# Substitutions in a minibinder against a siphovirus-type tail protein

Target sequence: MQTIPEYICANLDTGQSIHFAPDTWFWVTSISGEDGLDISFSETQAAGQIGKSINGRAVGSRSVTVTGDIVGDYDASERLLKRLIQAGAPLRWTKILGTERWYLDGEAQRLPEVDGEPGLLHFQFKIKCPYPYWRTEETVTTMLGGLDSTWFPTPVSTAGSWYISQYRQSLYTTVVNTGNQETAFTLDLRATARVLNPMLWHNGTRTFIRLNKEMLPGERAVISTEEDKLGCTYYGADGSEQDGFRWMDYDTDWWMTLAPGDNVLRLTAEEGRENLTVTIKAPKGVASNV

Starting binder sequence: SSEAKEEILELFQEVIDFVESKIGKDIDKEELKDGLYELHKMVLKLLKRDGRKQVKPVWKDIMYKVDGNFDDKDKKEVIDLLYKGRRVFLQNV

Backbone model:
Amino acid sequence: MQTIPEYICANLDTGQSIHFAPDTWFWVTSISGEDGLDISFSETQAAGQIGKSINGRAVGSRSVTVTGDIVGDYDASERLLKRLIQAGAPLRWTKILGTERWYLDGEAQRLPEVDGEPGLLHFQFKIKCPYPYWRTEETVTTMLGGLDSTWFPTPVSTAGSWYISQYRQSLYTTVVNTGNQETAFTLDLRATARVLNPMLWHNGTRTFIRLNKEMLPGERAVISTEEDKLGCTYYGADGSEQDGFRWMDYDTDWWMTLAPGDNVLRLTAEEGRENLTVTIKAPKGVASNV
Amino acid sequence: SSEAKEEILELFQEVIDFVESKIGKDIDKEELKDGLYELHKMVLKLLKRDGRKQVKPVWKDIMYKVDGNFDDKDKKEVIDLLYKGRRVFLQNV
């Protein structure tokens, strides 16, 4: 089934937005750059080697060029478009496909040009998106481990197999990435009592994130696997913060990601696993194209 | 970026020079570890996964030696490992 896409451009500073759809004054007639991405390669060539060896690759930013028409309320519509899309403004370009909403964040690379004759104005603008993948607006927040009030507040001795099932469920979870591209995520470790050397295991990659730290009651670690935000921020019980990178295990998967489809994760610790809660937050889906 | 790459190369040399200046002398392990953690974090931020996999064993070897007795033999070995780490970084950036 083919869904007719609609779009929204939002200025994140002002909160203003324009809806581009058949029932609005703003119609998109052509858009480029919403799929396809350039990849840069790092290459070397040994003496006498035919061709080159690829040592690395990088996906660059995305540029989306939007071309369309203003089909009514011409003066006000043109003023709104030009006011919305200003140099340096943080923009969100959202693609709406039925119930799905996917977005790119960026800035104007080309400010709106508007021309045409009375009764029909043509526009074009370009948005440069440093993070090149589409993300769903919907996020998934998953909690693992510890005494979660939603799972353990009820005495469960009368339903022994039920209690065991819930306990194992808090040790394992499946986080589903509905897109076609792996995504980074945020990991929030919280100790309600002493925890020694907490670890999050990713079953699919057979890698882990481990913090070599004794966490005391009320302490918290926030770990991001996002490429630009790699690190660990550690919070004392009083809310004081310090750089926790020094406690990341040397064998940690520094940029663990959630692959497309199911990701089975497991929470462990050397001691005090029952005192540890992990919150995992990620976009429901990430894709190279939509 | 070219600027981030040059900063990393400069920090590699600063750490190497610090360890070398302390051969035959007492060394502040915590000061050294602070520099090593910053260097490693900067290197990881610039590398992709394949490069990160290649630097991990070198980094682990460095930190293992620093965490041990860290005598003058270990200082010389860490200098060699830092040069190796720089080489692996350059091959993968």

The target is a siphovirus-type tail component C-terminal domain-containing protein from Eubacteriales. The site lies mostly in loops, where Leu230 and the aromatic Tyr250, Trp254 and Trp255 mix with the acidic Glu182, Glu227, Asp251 and Asp253. A helix adds Phe245 and Arg246, and a strand adds Asp243.

The binder meets this surface with helices 2 and 3. It has 93 residues, so higher numbers always belong to the target. Each variant carries binder substitutions and is compared with the parent sequence, the best design so far. All structures and binding effects here are computed, not measured.

## 1. Y37F and K56I

Binder Tyr37, in helix 2, rests against target Arg246. Lys56, in helix 3, contacts Asp251 and hydrogen-bonds to the backbone of Asp251 and Thr252. The predicted effect of Y37F with K56I is that binding gets stronger.

Phe37 reaches Phe245 and Tyr250 as well as Arg246, while Ile56 lies against Trp254 and Trp255. Added nonpolar contact with aromatic rings probably helps, though neither substitution is isolated. Both are carried forward.

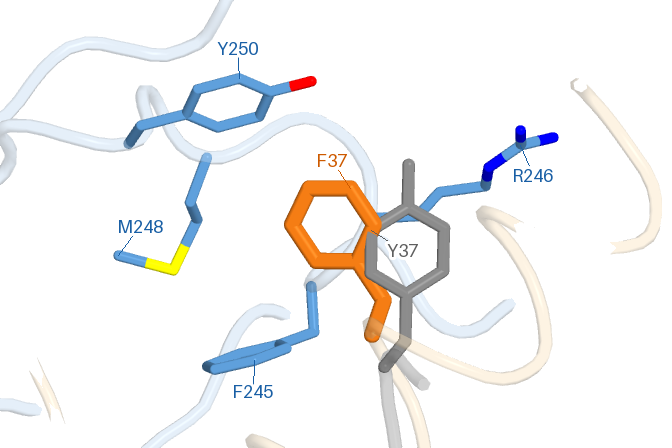
Y37F, with the old side chain gray, the new one orange, and target Phe245, Arg246, Met248 and Tyr250 blue. Only one of the repeated predictions is pictured each time, with dashes for its possible hydrogen bonds; the text counts only contacts that most of the models share.

## 2. E30Q and F37D

In helix 2, Glu30 forms a salt bridge with Arg246, and Phe37 sits against Phe245, Arg246 and Tyr250. E30Q with F37D is evaluated for its effect on binding, and the computed call is strongly unfavorable.

The variant cannot be placed reliably on the target. A plausible cause is that aspartate puts a charge where a ring fitted among aromatic side chains.

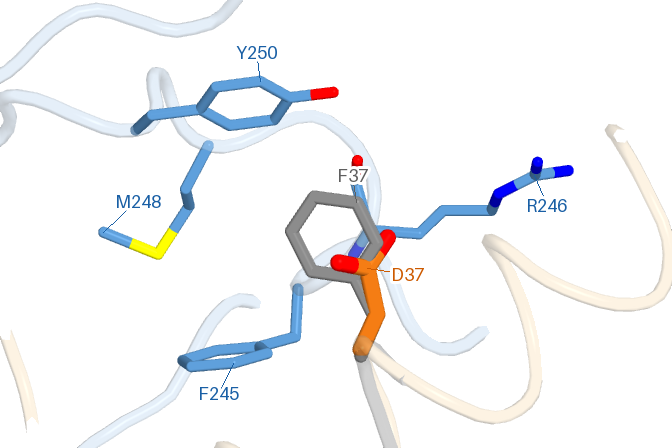
F37D laid onto the parent's pose, with target Phe245, Arg246, Met248 and Tyr250.

## 3. E30K and E38R

Both substitutions reverse charges on helix 2, where Glu30 pairs with Arg246 and Glu38 lies near the like-charged Asp243. E30K with E38R versus the parent sequence: about equivalent in predicted binding.

Neither new side chain holds a steady target contact, and binder His40 leaves Phe245. The Glu30 salt bridge may be dispensable, or relief of the repulsion at Asp243 may offset its loss. The parent sequence stays.

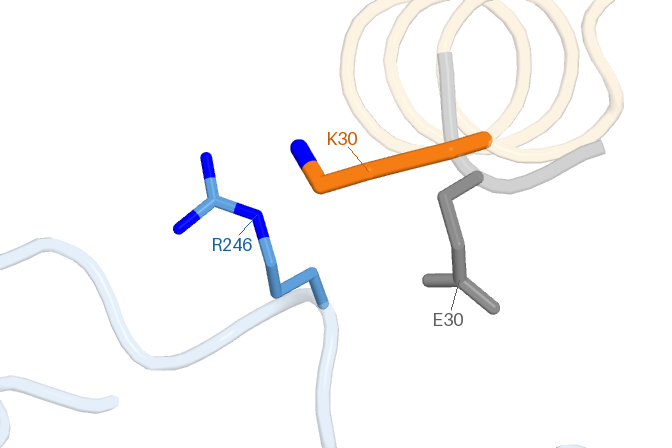
E30K with target Arg246.

## 4. K41V and Y64R

Lys41, in helix 2, pairs with Asp243 and lies along Phe245. Tyr64, in helix 3, contacts Tyr250 and hydrogen-bonds to Asp251. The expected effect of K41V with Y64R is that binding gets much weaker.

No dependable complex emerges. Valine lacks lysine's reach and charge, and arginine lacks tyrosine's ring, so either could be responsible.

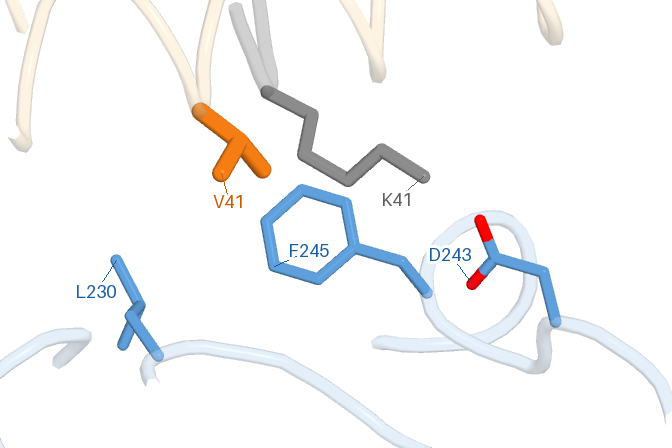
K41V with target Leu230, Asp243 and Phe245.

## 5. K45R

Lys45, in helix 2, only grazes target Leu230 in the parent. K45R is evaluated alone, and the computed call on binding is strongly favorable.

Arg45 rests against Asp228 and hydrogen-bonds to the Leu230 backbone. Its longer reach and broad guanidinium group probably let it engage a loop that lysine hardly meets. K45R joins the parent sequence.

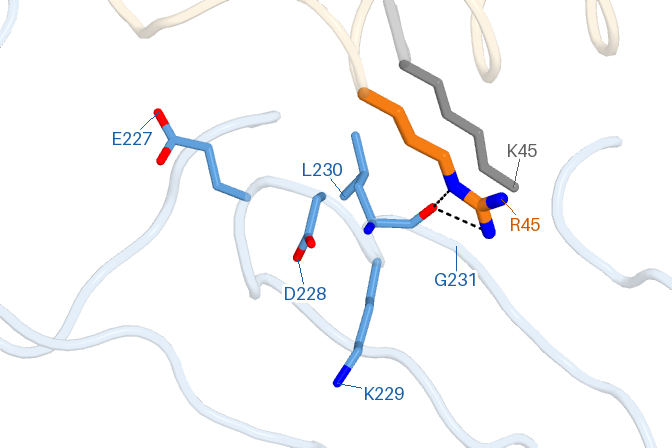
K45R with target Glu227, Asp228, Lys229, Leu230 and Gly231.

## 6. K48D, R49K, I56K and K60R

Lys48, in a binder loop, pairs with Glu227. In helix 3, Arg49 bridges to Glu182 and touches Trp255, Ile56 contacts Trp254 and Trp255, and Lys60 touches Tyr250 and pairs with Asp251. K48D, R49K, I56K and K60R versus the parent sequence: stronger predicted binding.

Asp48 merely brushes the target's Arg57, Lys49 keeps the same partners, and Arg60 retains the Asp251 salt bridge. Lys56 pairs with Asp253, hydrogen-bonds to the Asp251 backbone and lies on Trp255, so lysine may suit this acidic, aromatic loop. Binder Leu44 also gains Phe245, and Arg52 trades a backbone hydrogen bond at Glu227 for one at Thr225. The credit cannot be divided, and all four substitutions are kept.

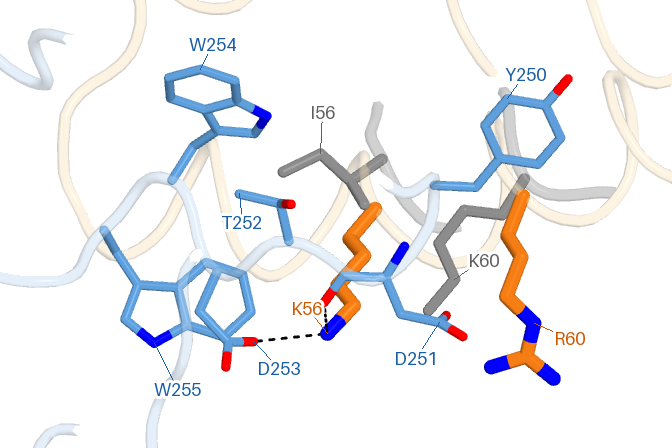
I56K and K60R with the target loop from Tyr250 to Trp255.

## 7. H40M and L46A

In helix 2, His40 leans on Phe245, while Leu46 has no stable target contact. The predicted effect of H40M with L46A is that binding gets much weaker.

Met40 scarcely reaches Phe245. Binder Arg52 loses its bond to Thr225, and Lys56 loses Asp253 while gaining the Thr252 backbone. Histidine's ring may fit better, or Leu46 may support the binder's own fold.

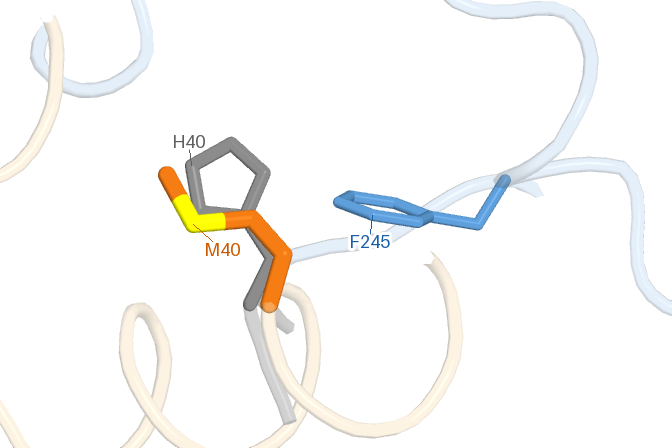
H40M with target Phe245.

## 8. R60G and D67R

In helix 3, Arg60 pairs with Asp251, and Asp67 touches and hydrogen-bonds to Tyr250. R60G with D67R is assessed for binding, and the prediction is strongly unfavorable.

The binder's placement is uncertain. Glycine cannot form the salt bridge and may loosen the helix, while arginine cannot replace aspartate as a hydrogen-bond acceptor.

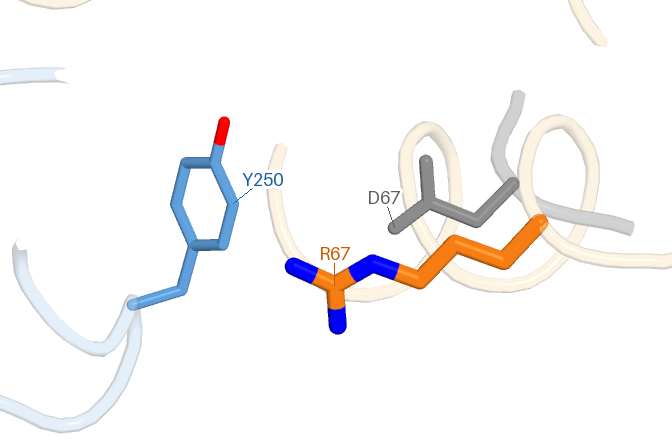
D67R with target Tyr250.

## 9. K53E and Y64Q

Lys53 and Tyr64, both in helix 3, lie against Trp255 and Tyr250 respectively. K53E with Y64Q versus the parent sequence: far weaker predicted binding.

There is no trustworthy bound structure to inspect. Glutamate may be repelled by the acidic site, and glutamine probably gives up ring-to-ring packing.

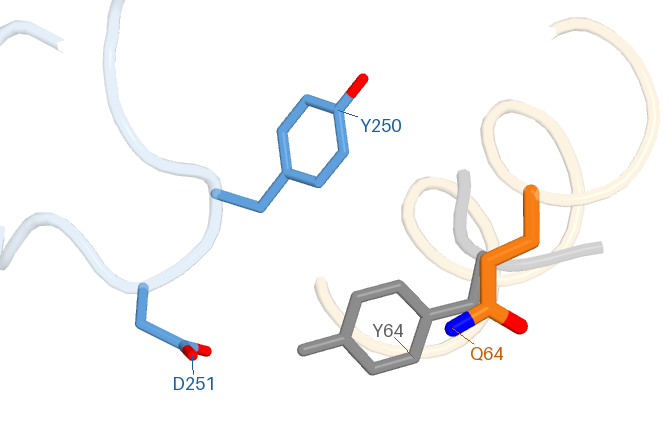
Y64Q with target Tyr250 and Asp251.

## 10. K49R and K53F

Binder Lys49 and Lys53 both touch Trp255, and Lys49 also pairs with Glu182. The expected effect of K49R with K53F is that binding gets much weaker.

The variant finds no convincing position on the target. Arg49 makes the same contacts as lysine in earlier parents, so suspicion falls more on the bulky, uncharged Phe53, although it is not tested alone.

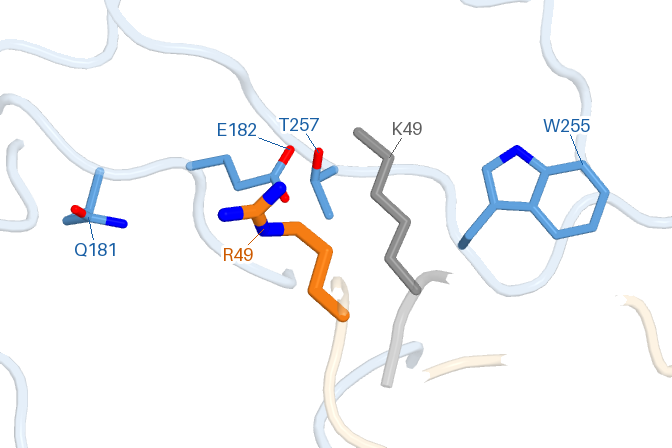
K49R laid onto the parent's pose, with target Gln181, Glu182, Trp255 and Thr257.

## 11. K49R, R52M, K53R and D67Y

In helix 3, Arg52 hydrogen-bonds to the backbone of Thr225 and Trp254 and lies against Trp254 and Trp255. Lys49 contacts Glu182 and Trp255, Lys53 touches Trp255, and Asp67 bonds to Tyr250. K49R, R52M, K53R and D67Y are evaluated together, and the computed call on binding is strongly unfavorable.

The binder shifts. Arg49 pairs with Asp253 instead of Glu182, Met52 keeps only Trp255, and Arg53 and Tyr67 make no lasting contact. Binder Lys56 moves from Asp251 and Asp253 to Tyr250. Methionine's side chain cannot donate hydrogen bonds, which may contribute to the slippage.

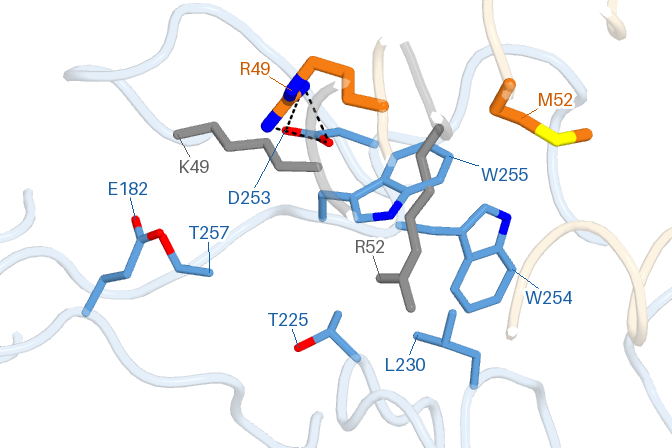
R52M and K49R with target Glu182, Thr225, Asp253, Trp254 and Trp255.

## 12. L44F, R45A, K49V and K53R

In helix 2, Leu44 nestles among Leu230, Phe245 and Trp254, and Arg45 bonds to the Leu230 backbone. Lys49 pairs with Glu182 and, like Lys53, touches Trp255. L44F, R45A, K49V and K53R versus the parent sequence: much weaker modelled binding.

No reliable arrangement is found. Removing the beneficial Arg45 probably costs something, Phe44 may crowd its neighbors, and valine cannot pair with Glu182.

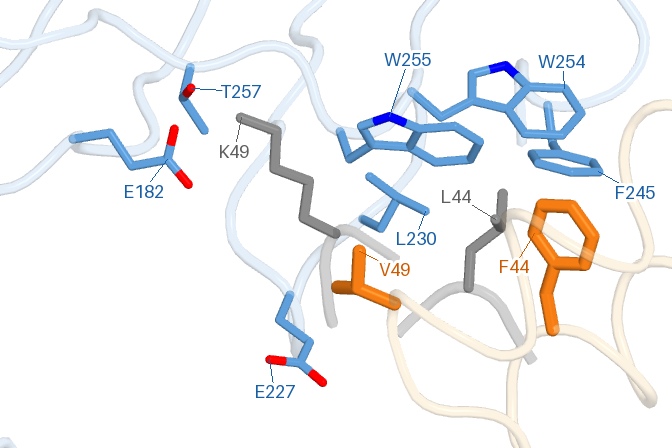
L44F and K49V with target Glu182, Leu230, Phe245, Trp254 and Trp255.

## 13. E30D, R45Y, K53A and K56H

Binder Glu30 pairs with Arg246, Arg45 holds Leu230, Lys53 touches Trp255, and Lys56 engages Asp251, Asp253 and Trp255. The predicted effect of E30D, R45Y, K53A and K56H is that binding gets much weaker.

Asp30 loses Arg246, and Tyr45 bonds to the backbone of Asp228 instead of Leu230. Ala53 still touches Trp255. His56 keeps the packing but neither the salt bridge nor the backbone hydrogen bond. Lost charge pairing is a likely contributor, since much of the packing survives.

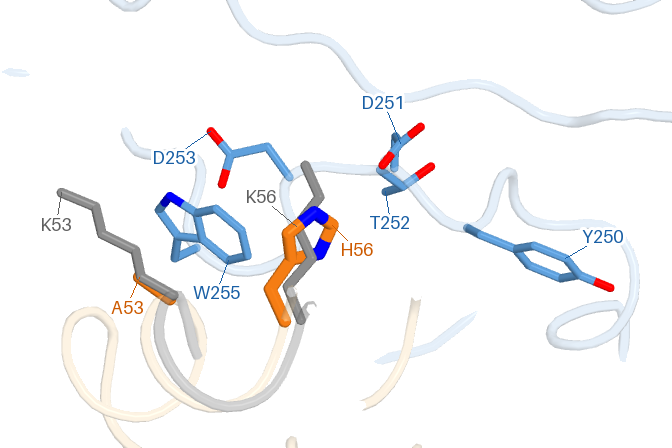
K56H and K53A with target Tyr250, Asp251, Thr252, Asp253 and Trp255.

## 14. K53L and R60Y

In helix 3, Lys53 rests on Trp255 and Arg60 pairs with Asp251. K53L with R60Y is assessed for binding, and the prediction is strongly unfavorable.

The complex is too uncertain for contacts to be read. Both substitutions remove positive charge facing an acidic loop, which may explain the drop.

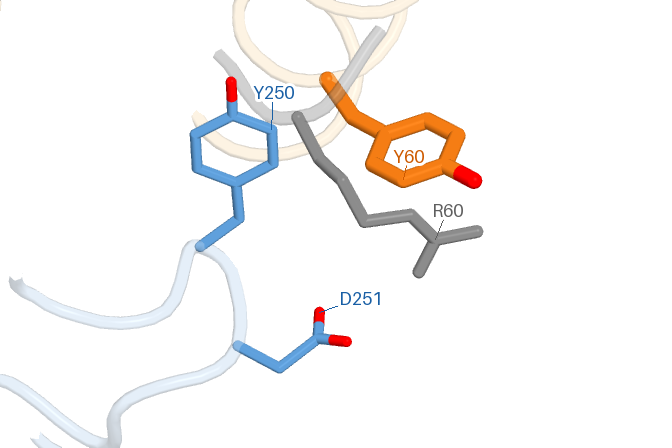
R60Y with target Tyr250 and Asp251.

## 15. F37Y, H40M, R52K and W59Y

Binder Phe37 contacts Phe245, Arg246 and Tyr250, His40 touches Phe245, and Arg52 holds Thr225, Trp254 and Trp255. Trp59, in helix 3, has no steady target partner. F37Y, H40M, R52K and W59Y versus the parent sequence: far weaker predicted binding.

Tyr37 misses Tyr250, Met40 keeps Phe245, and Tyr59 reaches Trp254. Lys52 stays on Trp255 but bonds to the Glu227 backbone in place of Thr225 and Trp254. Leu44 loses Leu230, and Arg45 loses its hydrogen bond there. These losses may outweigh the new contacts, but no single cause stands out.

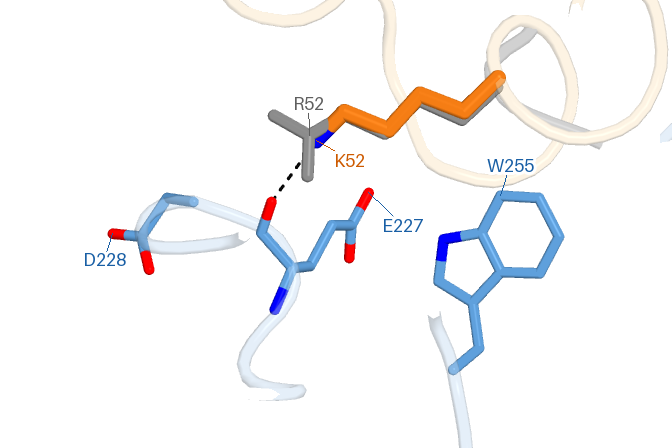
R52K, with the parent binder laid onto the new pose, beside target Glu227, Asp228 and Trp255.

## The resulting design

The best design overall is variant 6: SSEAKEEILELFQEVIDFVESKIGKDIDKEELKDGLFELHKMVLRLLDKDGRKQVKPVWRDIMYKVDGNFDDKDKKEVIDLLYKGRRVFLQNV

It carries Y37F, K45R, K48D, R49K and K60R, with position 56 back to lysine. Its modelled interface is confident, and it is predicted to bind far more strongly than the start.

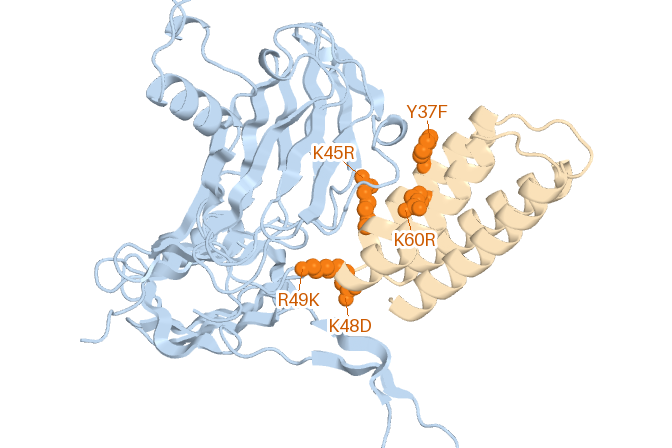
The final complex, with the target pale blue, the binder pale orange and side chains that differ from the start as orange spheres.

## What this target wants from a binder

On helix 2, the predictions most clearly favor arginine at 45, reaching the target backbone at Leu230. Every other preference rests on grouped substitutions. The favored design surrounds target Phe245 with a nonpolar ring at 37, histidine at 40, leucine at 44 and a lysine at 41 that also pairs with Asp243. Glu30 and Asp34 pair with Arg246, though Glu30 can be replaced in at least one combination.

On helix 3, the predictions favor long, positive side chains, whose carbon stems can lie on tryptophan while their tips reach acids or backbone oxygens. Lys49, Arg52, Lys53 and Lys56 gather around Trp255, and Arg60 pairs with Asp251. Met63, Tyr64 and the hydrogen-bonding Asp67 cover Tyr250.

The predictions disfavor combinations that put a charge at 37, shorten 41, remove the ring at 40 or 64, replace Arg52 or Asp67, or strip positive charge from helix 3. The exception is isoleucine at 56, which appears in an improved variant where it contacts Trp254 and Trp255.